# Tuning a minibinder against a RusA family nuclease

The target is a bacterial RusA family crossover junction endodeoxyribonuclease.

Target sequence: MWFEFLIPKRPVSLQTKNRKNLQSWKNFVCAEACKDWSGAPHSGNELHLTLIYLCDDDPVDVDNIIKPIQDALVGAIYDDDLLISDVESHRRPLTGVFDIAKHPVLLVDGILSGTECVYVRITDAQPLENYLI

Starting minibinder: NQLEELAERVENVDDEEDFDFFSWAVKFLAAYLQQKPSEKSAKLLADMAEAHFDYYEAEDDDDDDDDLDELFEKLKEKMKEAADFLKQ

Backbone model:
């Protein structure tokens, strides 16, 4: 499996007390993914979720963006969030220096937009030893 | 029919309608749009979901009434566009 998409909005934190805002965020994330996703939700092998949050002032904590996005994709991209065995989450300021020649086109699009966004990639999980180099 | 009545009700609702109506209407339209999968229906769903999120994000930030009114009108517009698509 290899799938990517860009969420062109500041993410909602898992710690929010506003359940309505959190649910509307999850609906938006799912809808953005479904622009490019076709077919049935993935089932079978375990998956690796990569998040790159391009942030501005007062950013959401890098760990608090994971669960809302991961949950939003259940039933659309994959059958069950238990399939997500691996997660990496990165936060980088929009004002940082980026070597855009080495980055995926969607991530470059997010960088050039100048607005807060989250680049999402979903791939097959690798053997554990590949992550322990 | 239910879609024509929903579109008409959305057009006539004002700021005093509670959140439960809009949340229900967005979910209802999203479910109907998923039954007609296409590039156009996916964009209509995404636009409606974005307008819905934008409204509640602004409400959460306690934005002023003029900004909320503008976002509310955009949300109604996107819901109506989705409903009109489904009536075809």
């Amino acid at each position: 499996m290899w799938f990517e998409f860009l969420i062109p909005k500041r993410p909602v934190s898992l710690q929010t007390k506003n359940r309505k805002n959190l649910q509307s965020w999850k609906n938006f994330v799912c809808a953005e993914a479904c622009k490019d996703w076709s077919g049935a939700p993935h089932s079978g092998n375990e998956l690796h979720l990569t998040l790159i949050y391009l942030c501005d002032d007062d950013p959401v904590d890098v760990d608090n963006i994971i669960k809302p996005i991961q949950d939003a994709l259940v039933g659309a991209i994959y059958d069950d969030d238990l399939l997500i065995s691996d997660v990496e989450s990165h936060r980088r300021p929009l004002t940082g220096v980026f070597d855009i020649a080495k980055h995926p086109v969607l991530l470059v699009d997010g960088i050039l937009s100048g607005t807060e966004c989250v680049y999402v990639r979903i791939t097959d999980a690798q053997p554990l030893e590949n992550y322990l180099i | 029919n239910q879609l024509e009545e929903l579109a008409e009700r959305v057009e006539n609702v004002d700021d005093e309608e509670d959140f439960d109506f809009f949340s229900w209407a967005v979910k209802f339209l999203a479910a109907y749009l998923q039954q007609k999968p296409s590039e156009k229906s996916a964009k209509l769903l995404a636009d409606m979901a974005e307008a819905h999120f934008d409204y509640y994000e602004a409400e959460d930030d306690d934005d002023d009434d003029d900004d909320l009114d503008e976002l509310f009108e955009k949300l109604k517009e996107k819901m109506k566009e989705a409903a009109d698509f489904l009536k075809q």

All structures and binding effects here are computed, not measured.

## The faces of helices 2 and 3

Binder mutant S23N/K27Q/A30L versus the starting design: predicted better, and it becomes the baseline. None of these helix 2 positions had a steady contact before. Now N23 hydrogen-bonds to target N27, Q27 grazes the same residue, and L30 rests against target C30. Binder F19 and V26 also gain contacts, and binder Q34 hydrogen-bonds to the backbone of target G75. Engaging more of helix 2 probably helps, though no single mutation can take the credit.

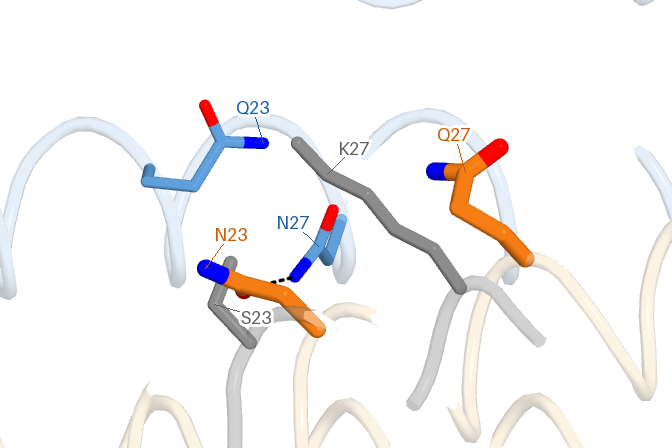
S23N/K27Q near target Q23 and N27, with the old binder overlaid on the new pose, old side chains in gray, new ones in orange and target residues in blue. Only one of the repeated predictions is pictured each time, with dashes for its possible hydrogen bonds; the text counts only contacts that most of the models share.

A42V/E50D/F53K is predicted to strongly disfavor complex formation, and no reliable bound arrangement emerges. On the baseline's helix 3, A42 only skims the target, but E50 forms a salt bridge with target K9, and F53 nestles among target K9, V12, S24, W25 and F28. Putting a lysine into that largely nonpolar patch, beside another lysine, is a plausible cause.

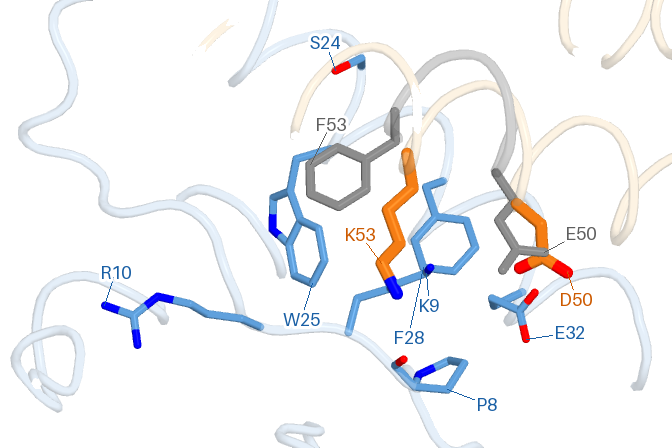
F53K/E50D overlaid on the earlier pose, near target K9, W25 and F28.

The predicted outcome for N23T/A49W/F53L, compared with the baseline, is a large loss. This mutant cannot be confidently placed either. It alters the hydrogen-bond partner of target N27, puts a bulky tryptophan where alanine lay against target F28, and removes the binder's F53 ring. Crowding and lost aromatic packing could both contribute.

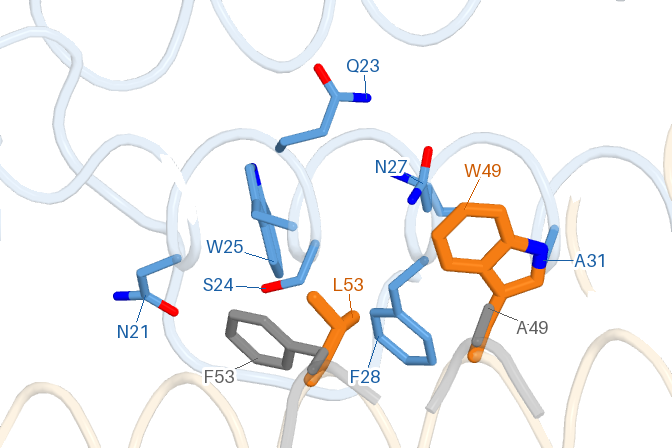
F53L/A49W overlaid on the earlier pose, near target S24, W25, F28 and A31.

## Around target A31 and K35

L45D against the baseline: predicted worse. The aspartate on helix 3 still meets target A31, as the leucine did, but binder L30 and Q34 lose their contacts with target C30 and G75. A carboxylate gains little from an alanine's methyl group, so the cost of shedding water may unsettle this region.

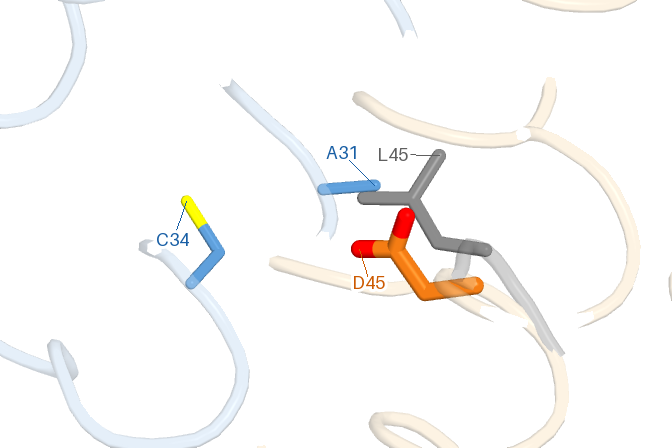
L45D beside target A31 and C34.

L30S/A46D/E57S/D60N is expected to leave complex formation about the same, and is not kept. S30 gives up the contact with target C30. D46 forms a salt bridge with target K35, but also sits near the like charge of target E32. S57 remains peripheral, and N60 preserves the hydrogen bond to target N18. Gains and losses may cancel.

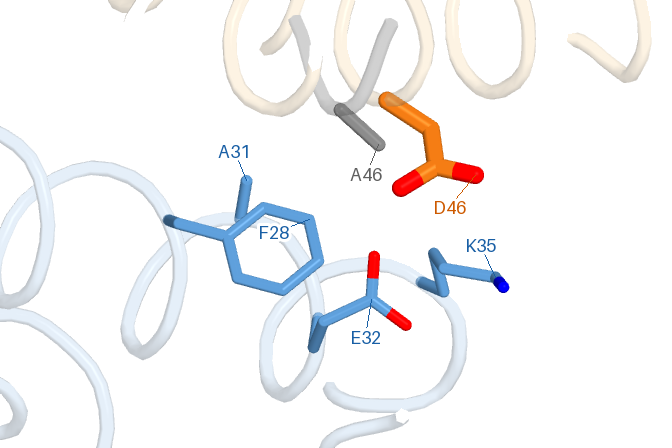
A46D among target F28, A31, E32 and K35.

For N23L/A46V/F53L/E57P, the computed outcome is a large loss relative to the baseline, with no trustworthy complex. Leucine cannot reproduce the side-chain hydrogen bond to target N27, the binder's F53 ring is gone again, and proline may distort helix 3. Their separate effects are unknown.

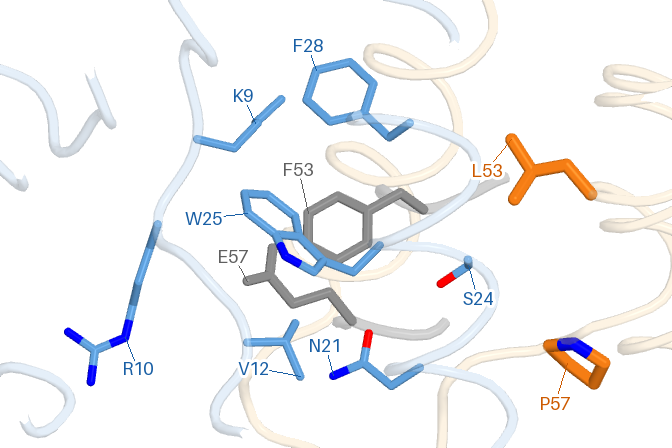
F53L/E57P overlaid on the earlier pose, near target K9, N21, W25 and F28.

L45V versus the baseline comes out better in the prediction and is carried forward. Valine makes less contact with target A31 than leucine did, while binder L30 now reaches that alanine as well as target C30. A smaller side chain that stays nonpolar, unlike aspartate, may let helix 2 settle more snugly.

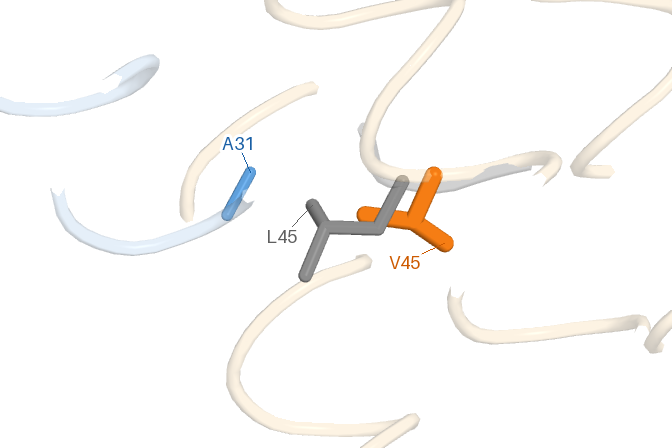
L45V beside target A31.

## Binder position 30 and the length of helix 3

E17D/L30S/H52N is predicted to disfavor complex formation relative to this new baseline. The loop mutation E17D keeps a faint contact with target K20, but S30 lets go of target C30 and A31, and N52 only grazes target S24, where histidine packed. Binder N23 gains contacts while F19 loses its own. Reduced packing at several sites seems to outweigh the gains.

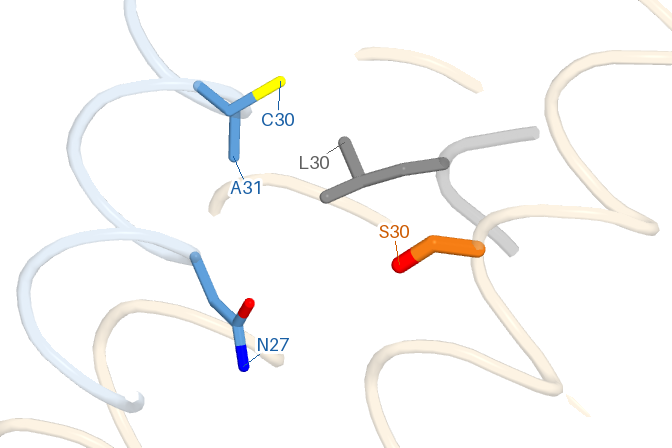
L30S near target N27, C30 and A31.

The modelled outcome for E57L is a wash, so the baseline stays. Glutamate only brushed target R10 and N21, and leucine brushes just the latter. The hydrogen bond from binder Q34 to target G75 disappears too, suggesting that neither it nor the charge at position 57 matters much.

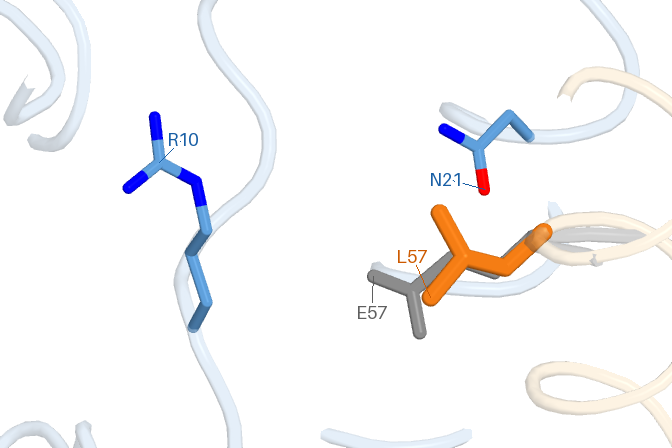
E57L near target R10 and N21.

L30I/A42H/A46Q against the baseline: predicted worse. H42 gains a hydrogen bond to the backbone of target K35, and Q46 trades alanine's packing against target A31 and K35 for a hydrogen bond to target E32. I30 holds target A31 but loses C30. Surface hydrogen bonds compete with water and may not repay the lost nonpolar fit.

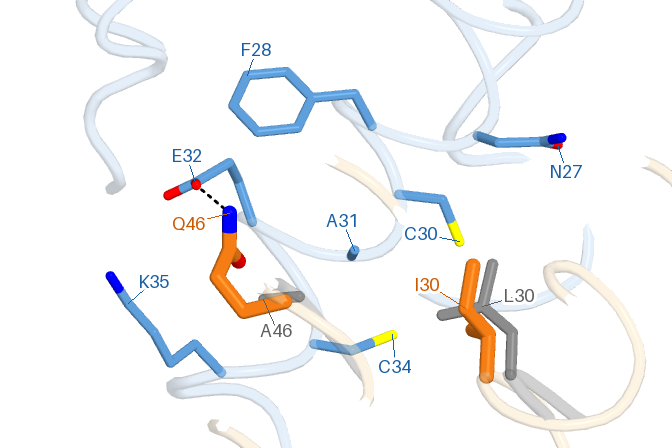
A46Q/L30I near target C30, A31, E32 and K35.

L30A/D54N/E57K likely disfavors complex formation, according to the prediction. A30 has no steady contact, N54 reduces the salt bridge with target K9 to a hydrogen bond, and K57 stays at the margin. Binder V26 and A46 also lose packing, though other positions gain some. Either the shortened side chain or the missing charge pair could be responsible.

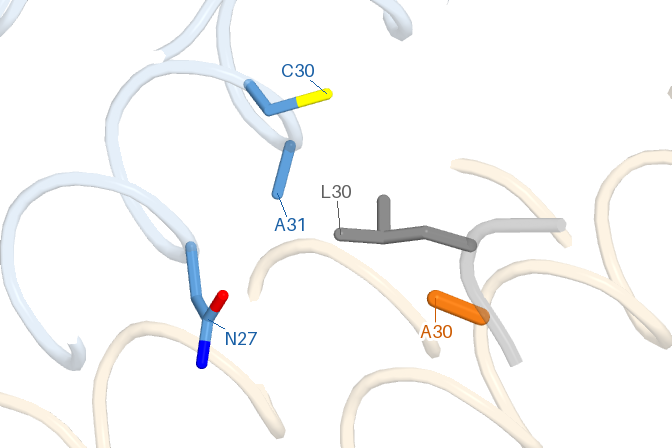
L30A near target N27, C30 and A31.

With the baseline as reference, A46I/E50I/H52N/E57N is a large predicted loss, and its binding mode is unresolved. I50 cannot form the salt bridge to target K9, I46 adds bulk where alanine fitted against target A31 and K35, and the histidine that lay on target S24 is gone. The first two are reasonable suspects, but neither is tested alone.

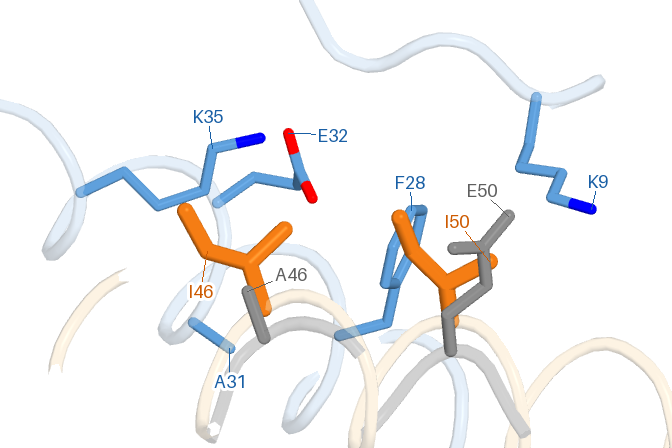
A46I/E50I overlaid on the earlier pose, near target K9, F28, A31 and K35.

L30I/V45L/F53Y versus the baseline: computed to be worse. Y53 keeps the phenylalanine's partners and adds a hydrogen bond to the backbone of target R10. However, I30 only skims the surface that leucine covered, and V45L undoes an earlier improvement. The tyrosine therefore need not be the cause.

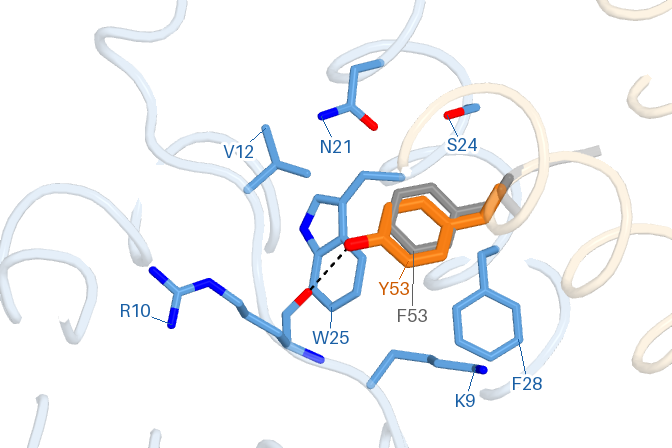
F53Y among target K9, R10, V12, W25 and F28.

## Along helix 2

L30N is predicted to strongly disfavor complex formation. Asparagine makes no steady contact where leucine covered target C30 and A31. The effect spreads along the binder's helix: F19 loses its packing and N23 its hydrogen bond, while F22 and L29 touch the target instead. The two side chains are similar in size, so this single mutation suggests that leucine's nonpolar surface helps seat helix 2.

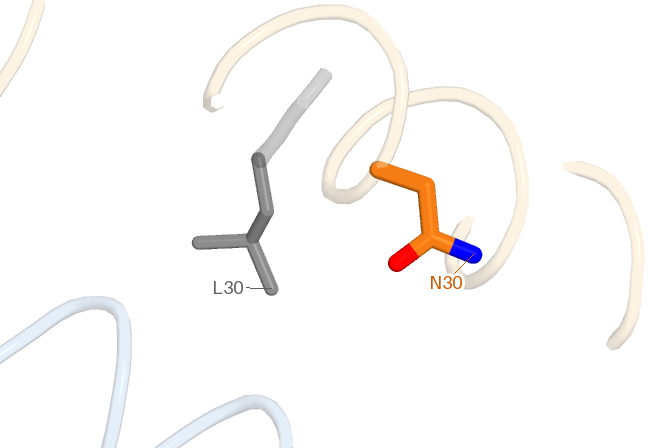
L30N with the old binder overlaid on the new pose and no target residue near enough to draw.

The predicted outcome for Q34I is a wash, leaving the baseline unchanged. The hydrogen bond to the backbone of target G75 gives way to packing against target A76, and binder L30 adds a contact with target N27. This edge appears to accept either chemistry.

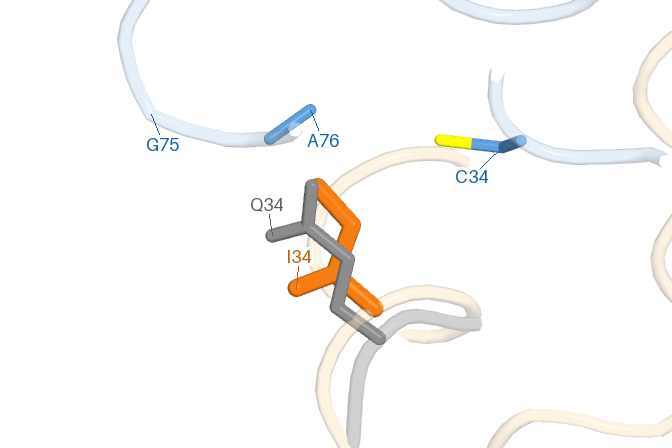
Q34I near target C34, G75 and A76.

## Around target K20, S24 and F28

E17D/F19N/A49N against the baseline: predicted far worse, with no dependable placement on the target. E17 was marginal, but F19 lay against target K20 and Q23, and A49 sat lightly beside target N27, F28 and A31. Losing the ring may cost packing, while asparagine at position 49 may be too large or polar for its space.

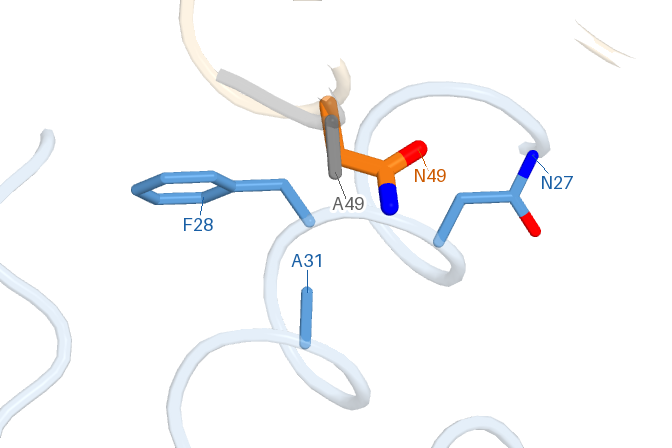
A49N near target N27, F28 and A31.

L3F/H52S/F85Y/K87A is predicted to favor complex formation and becomes the baseline. S52 has less contact with target S24 than histidine did, and binder Y56 now lies against that serine, perhaps using the freed room. The other mutations, on helices 1 and 4, make no steady target contact before or after, so contacts cannot explain any part they play.

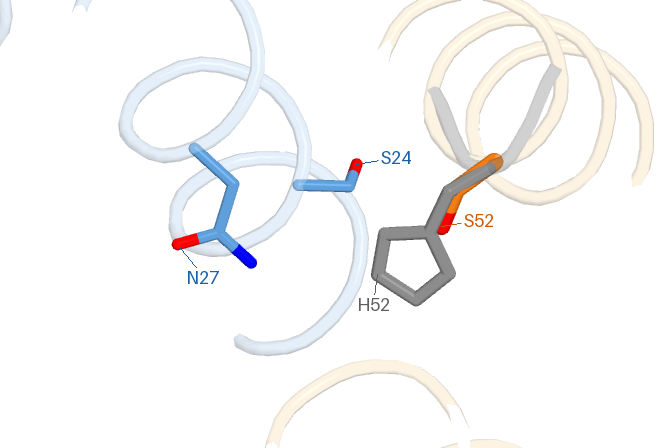
H52S near target S24 and N27.

The computed outcome for F19Y/V26P/Q34S/F53W, compared with that baseline, is a large loss. The binder shifts on the target. W53 retains target K9, W25 and F28 but loses V12 and S24, Y19 exchanges target Q23 for R19, and S34 moves to target W37 and G39. P26 still meets target N27, but binder N23, A42 and A46 lose contacts. An oversized ring or a proline within helix 2 could drive the shift.

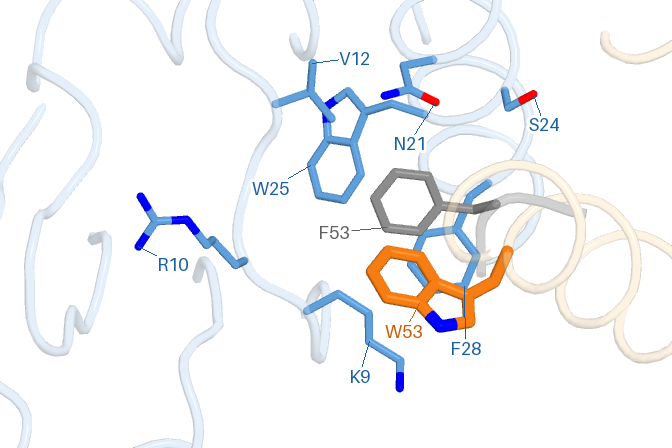
F53W near target K9, V12, S24, W25 and F28.

## The whole interface

The best design carries L3F/S23N/K27Q/A30L/L45V/H52S/F85Y/K87A. It is predicted to bind far better than the starting design, with a confidently modelled interface.

Final sequence: NQFEELAERVENVDDEEDFDFFNWAVQFLLAYLQQKPSEKSAKLVADMAEASFDYYEAEDDDDDDDDLDELFEKLKEKMKEAADYLAQ

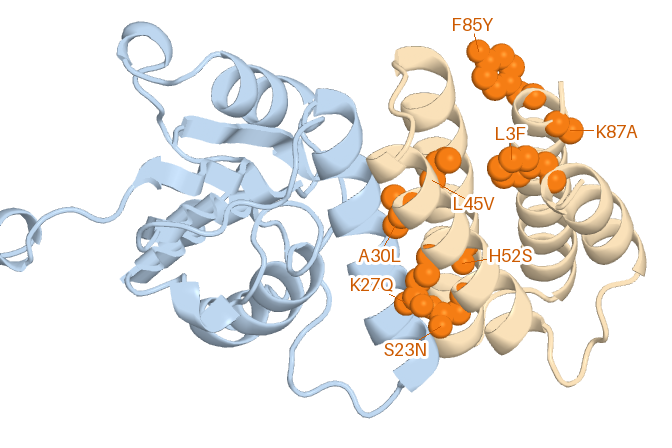
The final complex, with the target in pale blue, the binder in pale orange and side chains that differ from the start as orange spheres.

The predictions favor a binder that engages this target with both helices 2 and 3. On helix 2, the clearest preference is leucine at position 30, covering target C30 and A31. Around it, the favored design has aromatic F19 against target K20 and Q23, while V26 and the amides N23 and Q27 surround target N27.

On helix 3, the predictions favor F53 in the patch formed by target K9, V12, S24, W25 and F28, although that position is never changed alone. Acidic E50 and D54 pair with target K9, Y56 lies on target K20 and S24, and D60 hydrogen-bonds to target N18. Compact side chains appear to suit the spaces between: valine at binder position 45, alanine at 42, 46 and 49, and possibly serine at 52. Binder positions 34 and 57 each tolerate a nonpolar replacement.

The predictions argue most directly against asparagine at binder position 30 and aspartate at 45. The combined mutants also caution against shrinking L30, removing the rings at 19 and 53, giving up the acids that face target K9, crowding positions 46, 49 or 53, and placing proline in either helix. Overall, they favor preserving close nonpolar fit over trading it for extra hydrogen bonds.